Shaping a nanobody interface against a sulfur carrier protein

A surface that sets aromatic rings beside acidic side chains and exposed backbone poses a mixed chemical problem. A binder has to cover the rings while giving a partner to any polar group it takes out of water. The site considered here lies on the molybdopterin synthase sulfur carrier subunit from Acidobacteriota, and the binder is a nanobody of 115 residues. None of these binders has been made or assayed, so all structures and binding effects are predictions.

Target sequence: MSVTVFLSGHLKTFSNGDLEVPVVGEFANVGEALDSLWKIHPALRDRVLNEQGEIRTHVNIFAGTDDVKRLKGLQTRIDPGIELHIFNAVSGG

Starting nanobody: QLQLVESGGGLVQAGGSMRLSCAASRNIAGYLMGWHRQAPGKQRELVAKILLKSTYYADSVKGRFTISRDNTKNTVYLQMNSLKVEDTAVYYCAAKDNSRGQDYWGQGTQVTVSS

In silico complex, binder last:
Amino acid sequence: MSVTVFLSGHLKTFSNGDLEVPVVGEFANVGEALDSLWKIHPALRDRVLNEQGEIRTHVNIFAGTDDVKRLKGLQTRIDPGIELHIFNAVSGG
Amino acid sequence: QLQLVESGGGLVQAGGSMRLSCAASRNIAGYLMGWHRQAPGKQRELVAKILLKSTYYADSVKGRFTISRDNTKNTVYLQMNSLKVEDTAVYYCAAKDNSRGQDYWGQGTQVTVSS
């Protein structure tokens, strides 16, 4: 299956300028798709996940139109062709 | 502040079609945009939402309603086909700015479906 990961512009330097990253594989959930993303762009992992492997407080990941923090986080199931959007909120409130 | 203004509502016969528009006061690229509705005596409910190319539809409108947007016009649309009397409601455009944790709402547009 193919999953496209969209990155907010704040993450551009950690993906060598790529803001749209297709990942290919069989993924049961968001976390597995992100594991493939880290193989392509390793510098992204620490910007998205903390040392405990949890999504950082100021980072949101959408599986389609749903914020995974309101679902099962990285264990949120995904379907083929879904878009993941990684959004790094700017501090300001 | 982001301002949202809905238009396109009115009276339509059951089985008919209608397109709602939501004009935003500035660029909406990157916002989670959506349509909600509130029928008399009922709570406001999500109808559809769009983020980038991803869309979601409530089960009650799947296959009949289509959400879309034109970022060059800062406008979100709701195409409503095969309308039912049960679709009668005030329809609200909403935007979520995840960067600031703020929600924005339009004033609403009435859709009345007559049998």

Numbering runs sequentially along each chain and follows no antibody scheme. The starting nanobody engages the target mainly through its CDR2 loop. Lys49 forms a salt bridge with target Asp66, rests against Thr65 and hydrogen bonds to that residue's backbone. Leu51 lies on target Phe62, and Leu52 on Phe6 and His85. Lys53 and Ser54 both hydrogen bond with target Glu83, and Ser54 also touches Gly64. From CDR3, Asn98 meets target Phe62 and Phe87. Each step makes a substitution in the reference, the best design so far, and is judged against it.

With p.Leu51Val, the modelled interface deteriorates, and the starting design remains the reference. Leucine reaches the ring of Phe62 on a target strand, whereas the valine variant cannot be placed reliably. Valine is a carbon shorter and branches next to the backbone, so it may be unable to fill the same space.

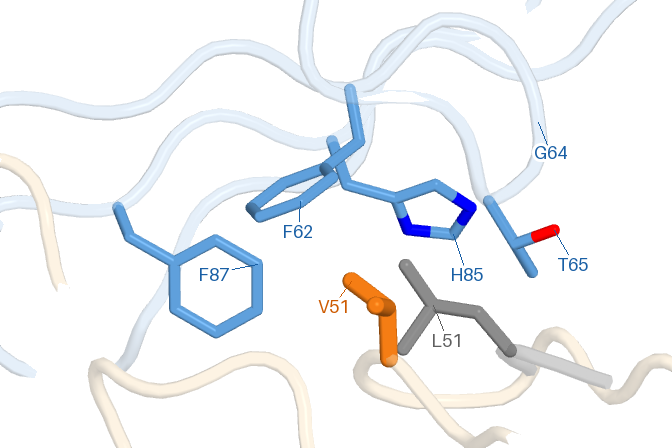
The p.Leu51Val substitution, with the old side chain in gray, the new one in orange, and target residues including Phe62, His85 and Phe87 in blue. These views use one predicted model apiece and draw its polar contacts as dashes; the description keeps to bonds found in a majority of the models.

In CDR3, p.Asn98Val improves the modelled interface. Valine lies against target Phe62 and Phe87 just as asparagine does, so the partners are unchanged. The likely difference is chemical: an amide gives up favorable bonds to water when pressed against phenyl rings, while a small hydrocarbon pays no such price. Val98 is carried forward.

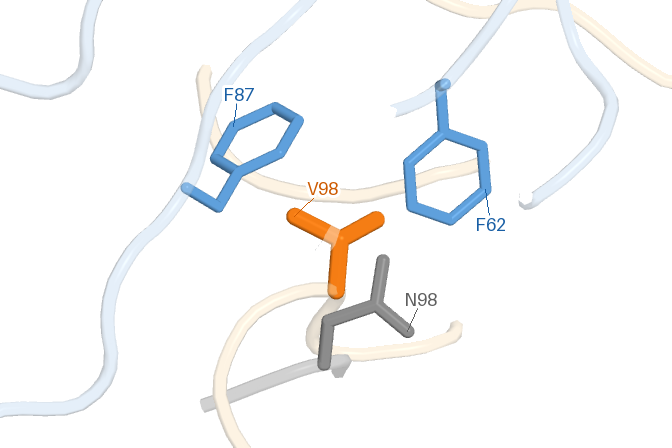
The p.Asn98Val substitution beside target Phe62 and Phe87.

Next door, p.Ser99Glu leaves the modelled interface about level. Serine touches target Ala89. Glutamate instead hydrogen bonds to Ser8, leans on Phe87 and makes a backbone-to-backbone hydrogen bond with Val90, which binder Arg100 now also touches. The cost of partly burying a charge may cancel these gains, and the reference keeps serine.

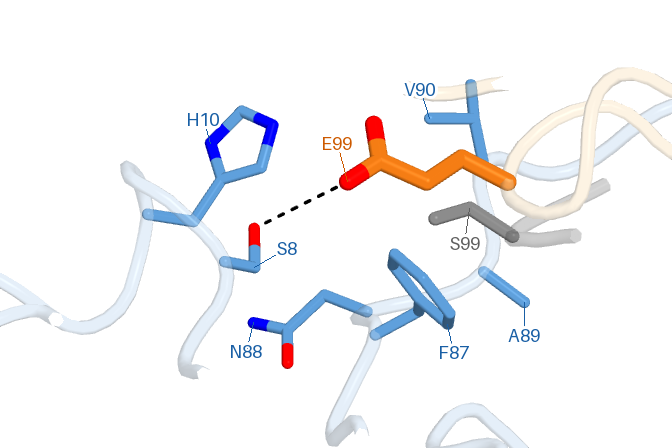
The p.Ser99Glu substitution near target Ser8, Phe87, Ala89 and Val90.

Back in CDR2, p.Ser54Trp makes the modelled interface deteriorate sharply. Serine fits against target Gly64 and bonds to Glu83 through both backbone and side-chain interactions. The tryptophan variant has no dependable binding geometry. Its indole removes the hydroxyl and probably needs more room than this spot offers, so Ser54 stays.

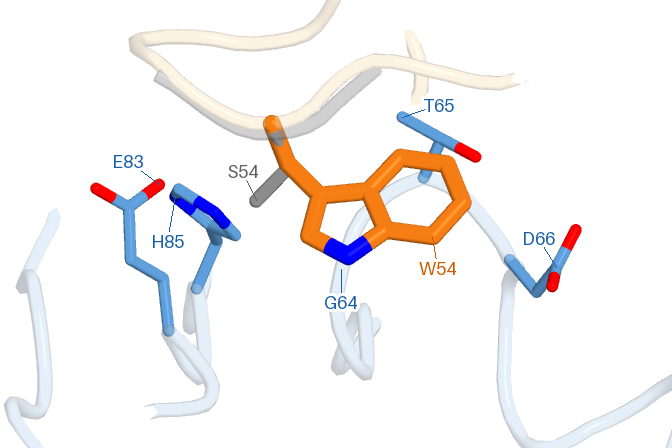
The p.Ser54Trp variant laid onto the earlier design's pose, near target Gly64, Glu83 and His85.

The step p.Thr55Leu makes no appreciable difference to the modelled interface. Either side chain only grazes target Thr65, which suggests a peripheral position. Binder Val98 and Ser99 pick up backbone hydrogen bonds with target Asn60, but these bring no net benefit, and threonine is retained.

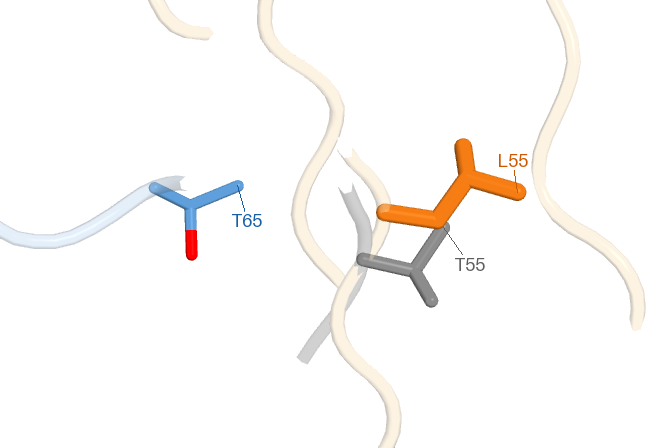
The p.Thr55Leu substitution beside target Thr65.

With p.Lys53Asn, the modelled interface improves greatly. In the current reference, Lys53 only brushes target Glu83. Asparagine settles against that residue, with both a backbone and a side-chain hydrogen bond. Elsewhere, binder Leu52 gains contact with Glu83, Val98 reaches target Asn60, and Ser99 bonds to the backbone of target Asn88. Lysine might seem the natural partner for glutamate, but a short amide may hold a bonding geometry more easily than a long, flexible chain, helping both loops to seat. This variant becomes the reference.

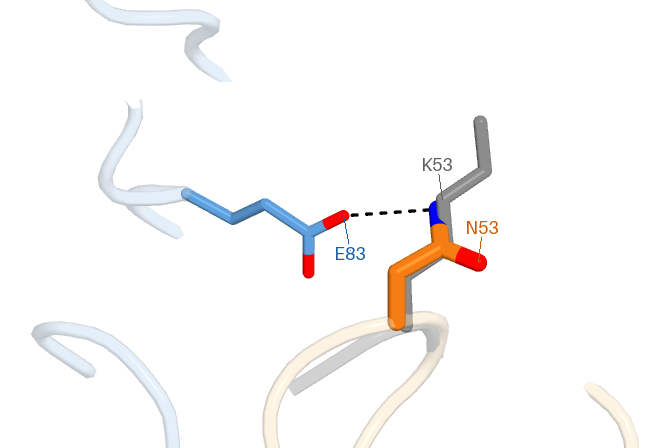
The p.Lys53Asn substitution beside target Glu83.

On this new background, p.Ser99Glu is tried again, and the modelled interface deteriorates. Serine now has a hydrogen bond to the backbone of target Asn88, which glutamate gives up. The backbone pairing with Val90 survives and contact with Phe87 appears, but binder Val98 loses target Asn60. A substitution that was neutral earlier is now costly, plausibly because serine has more to lose. Ser99 remains.

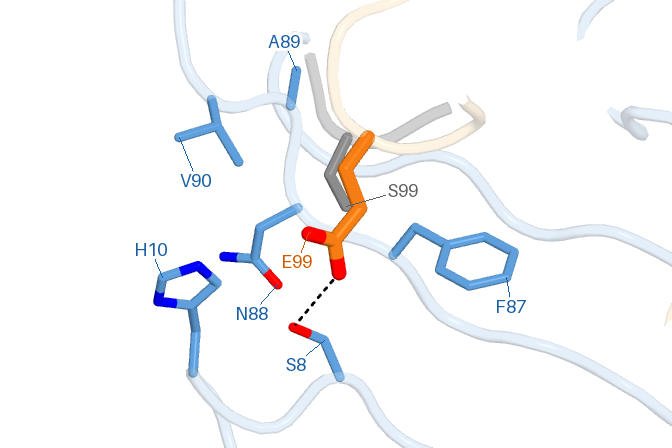
The p.Ser99Glu substitution near target Phe87, Asn88 and Val90.

At p.Ile50His, the modelled interface deteriorates severely, and isoleucine is kept. Ile50 makes only glancing contact with target Thr65, so its contacts do not explain why the variant lacks a credible pose. One possibility is that isoleucine supports the shape of CDR2 from within the nanobody, a job for which a polar ring is poorly suited.

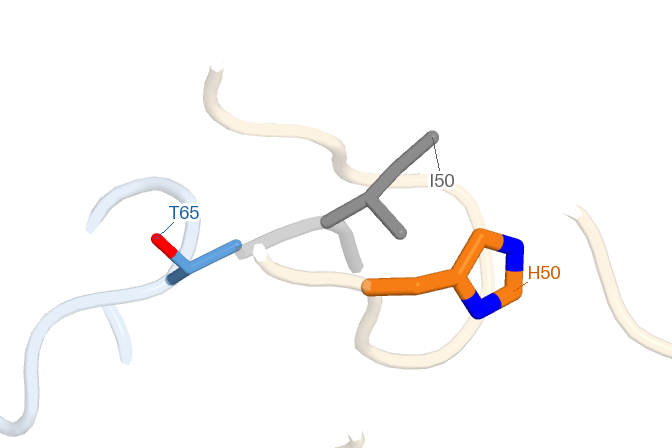
The p.Ile50His substitution near target Thr65.

The neighboring substitution, p.Lys49His, causes a large deterioration of the modelled interface. Lysine's long chain rests on target Thr65 and carries a positive charge to Asp66, with a hydrogen bond to the Thr65 backbone as well. Histidine is shorter and mostly uncharged at neutral pH, so it probably cannot do the same work. Its complex is too uncertain to interpret, and Lys49 stays.

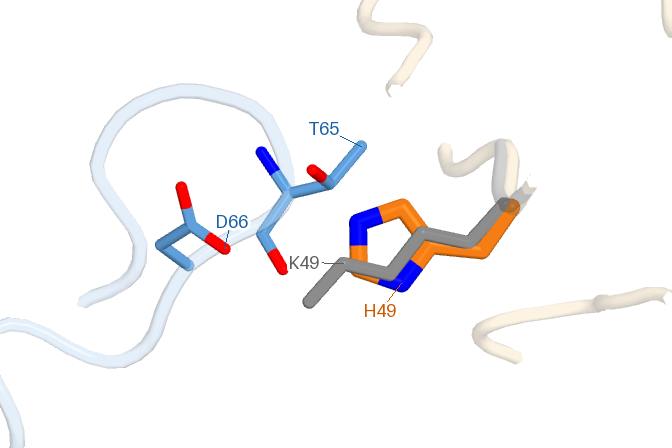
The p.Lys49His variant laid onto the earlier design's pose, beside target Thr65 and Asp66.

In CDR3, p.Arg100Glu reverses a charge, and the modelled interface deteriorates markedly. Arginine lies against target Val90, whereas glutamate hardly reaches Ala89 or Val90. Binder Ser99 gains contact with Ala89 but loses its bond to Asn88, while Leu52 parts from target Glu83 and Val98 from Asn60. These scattered losses suggest that arginine helps position the binder as a whole. The reference is unchanged.

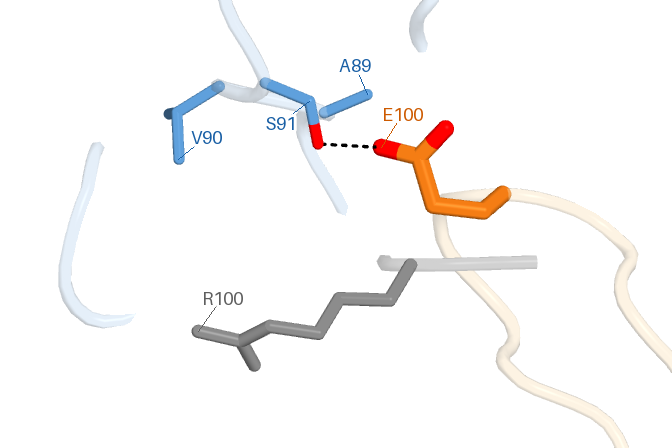
The p.Arg100Glu substitution beside target Ala89, Val90 and Ser91.

With p.Val98Met, the modelled interface deteriorates by a wide margin. Methionine still touches target Phe62 and Phe87 but lacks valine's contact with Asn60. Both residues are nonpolar, so hydrophobicity alone appears insufficient, and the longer, more flexible chain probably fits less snugly. Valine is retained.

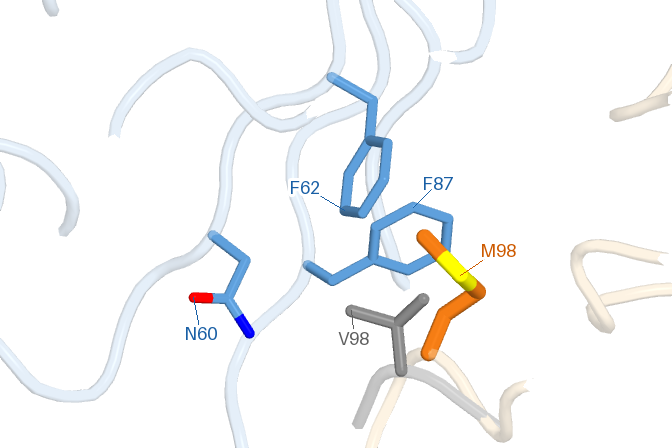
The p.Val98Met substitution among target Asn60, Phe62 and Phe87.

At the same position, p.Val98Gln brings a steep deterioration of the modelled interface. Glutamine keeps the target's phenylalanines but loses Asn60, and binder Ser99 no longer bonds to the Asn88 backbone. It seems to combine methionine's excess length with the polarity of the original asparagine, and it is not carried forward.

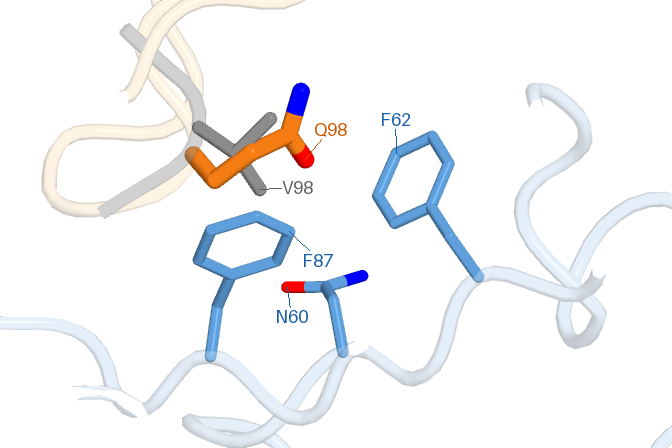
The p.Val98Gln substitution among target Asn60, Phe62 and Phe87.

The step p.Leu51His returns to CDR2, and the modelled interface deteriorates heavily. In the present reference, Leu51 nestles among target Phe62, His85 and Phe87. No trustworthy arrangement emerges with histidine, whose flat, polar ring is presumably a poor replacement for an aliphatic chain in this aromatic cluster. Leucine stays.

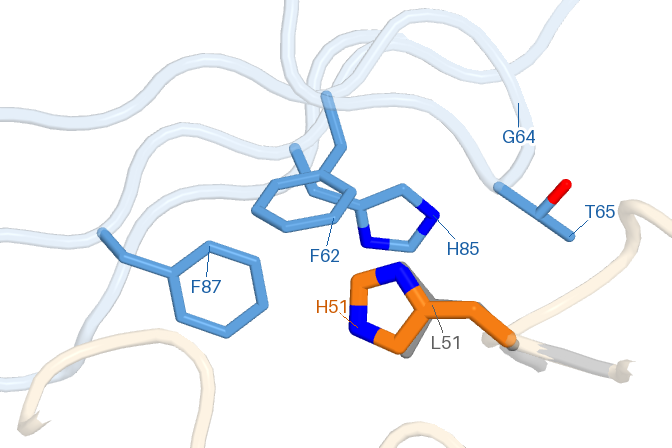
The p.Leu51His substitution near target Phe62, His85 and Phe87.

With p.Leu52Arg, the modelled interface improves. Arginine preserves leucine's contacts with target Phe6 and His85 and drops the one with Glu83. No new salt bridge appears, so the contacts alone do not account for the gain. Arginine can lie along aromatic rings while leaving its charged end partly in water, which may suit this position. Arg52 joins the reference.

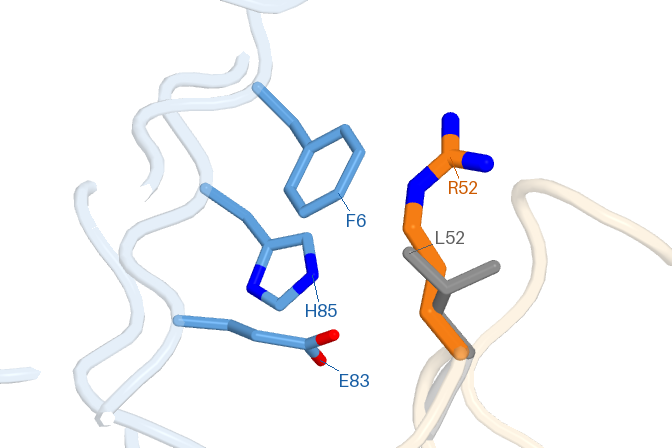
The p.Leu52Arg substitution beside target Phe6, Glu83 and His85.

Under p.Val98Trp, the modelled interface deteriorates drastically. Tryptophan touches target Asn60, Phe62 and Phe87, the same residues as valine, which shows that having the same neighbors does not guarantee an equally good fit. The bulky indole may crowd the site or strain CDR3, consistent with a preference for a compact, nonpolar residue. Val98 is kept.

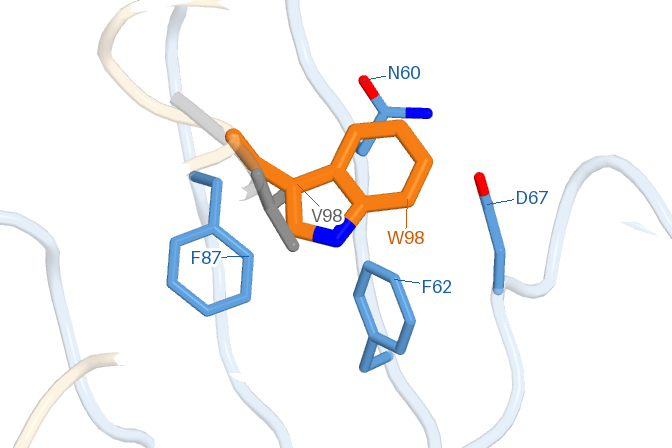
The p.Val98Trp substitution among target Asn60, Phe62, Asp67 and Phe87.

With p.Leu51Tyr, the modelled interface deteriorates greatly, and the reference stands. Leucine's fit against target Phe62, His85 and Phe87 gives way to a complex that cannot be modelled with confidence. Taken with valine and histidine, tyrosine suggests that this position needs leucine's particular reach and shape, which neither a shorter branch nor these rigid rings supply.

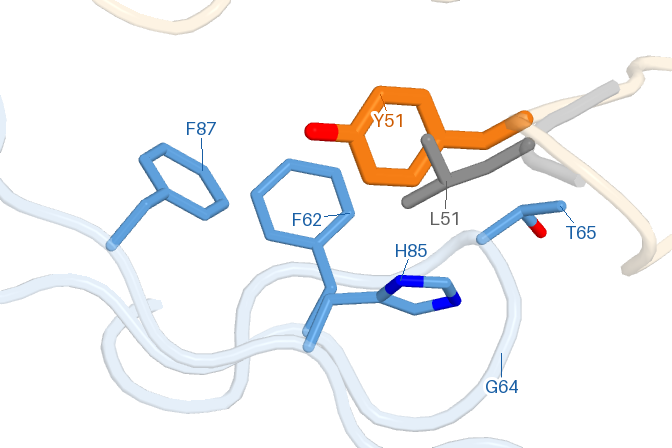
The p.Leu51Tyr substitution near target Phe62, His85 and Phe87.

The best design of the series carries p.Leu52Arg, p.Lys53Asn and p.Asn98Val. Its interface is modelled with confidence and is predicted to be far better than that of the starting nanobody.

Final nanobody: QLQLVESGGGLVQAGGSMRLSCAASRNIAGYLMGWHRQAPGKQRELVAKILRNSTYYADSVKGRFTISRDNTKNTVYLQMNSLKVEDTAVYYCAAKDVSRGQDYWGQGTQVTVSS

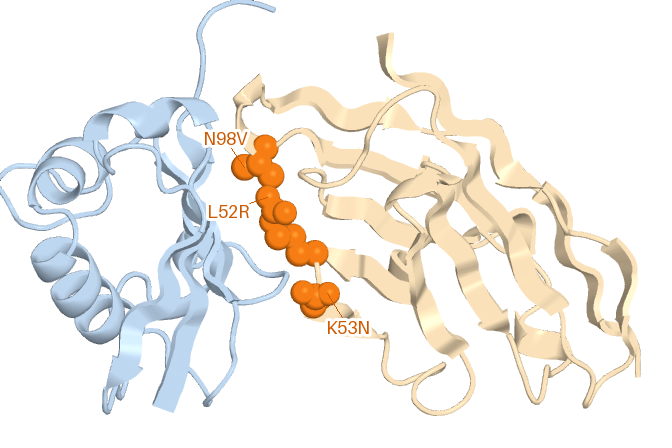
The whole final complex, with the target in pale blue, the binder in pale orange, and side chains that differ from the start as orange spheres.

The predictions favor a binder that covers the target's aromatic strands with closely fitted aliphatic side chains: leucine at binder position 51 against Phe62, His85 and Phe87, and valine at 98 against Asn60, Phe62 and Phe87. Beside them, arginine is preferred to leucine at 52, over target Phe6 and His85. Around this center they favor well-placed polar groups, with Lys49 meeting target Thr65 and Asp66, the short Asn53 and Ser54 bonding to Glu83, and Ser99 bonding to the backbone of Asn88 and Val90. Binder Ile50 and Arg100 are worth preserving, while position 55 accepts either threonine or leucine.

The predictions argue against shortening Leu51 or replacing it with a polar ring, against long, bulky or polar residues at 98, and against tryptophan at 54, histidine at 49 or 50, and glutamate at 99 or 100. On this surface, the modelled interface appears to depend more on how well a side chain fits than on how much it can touch.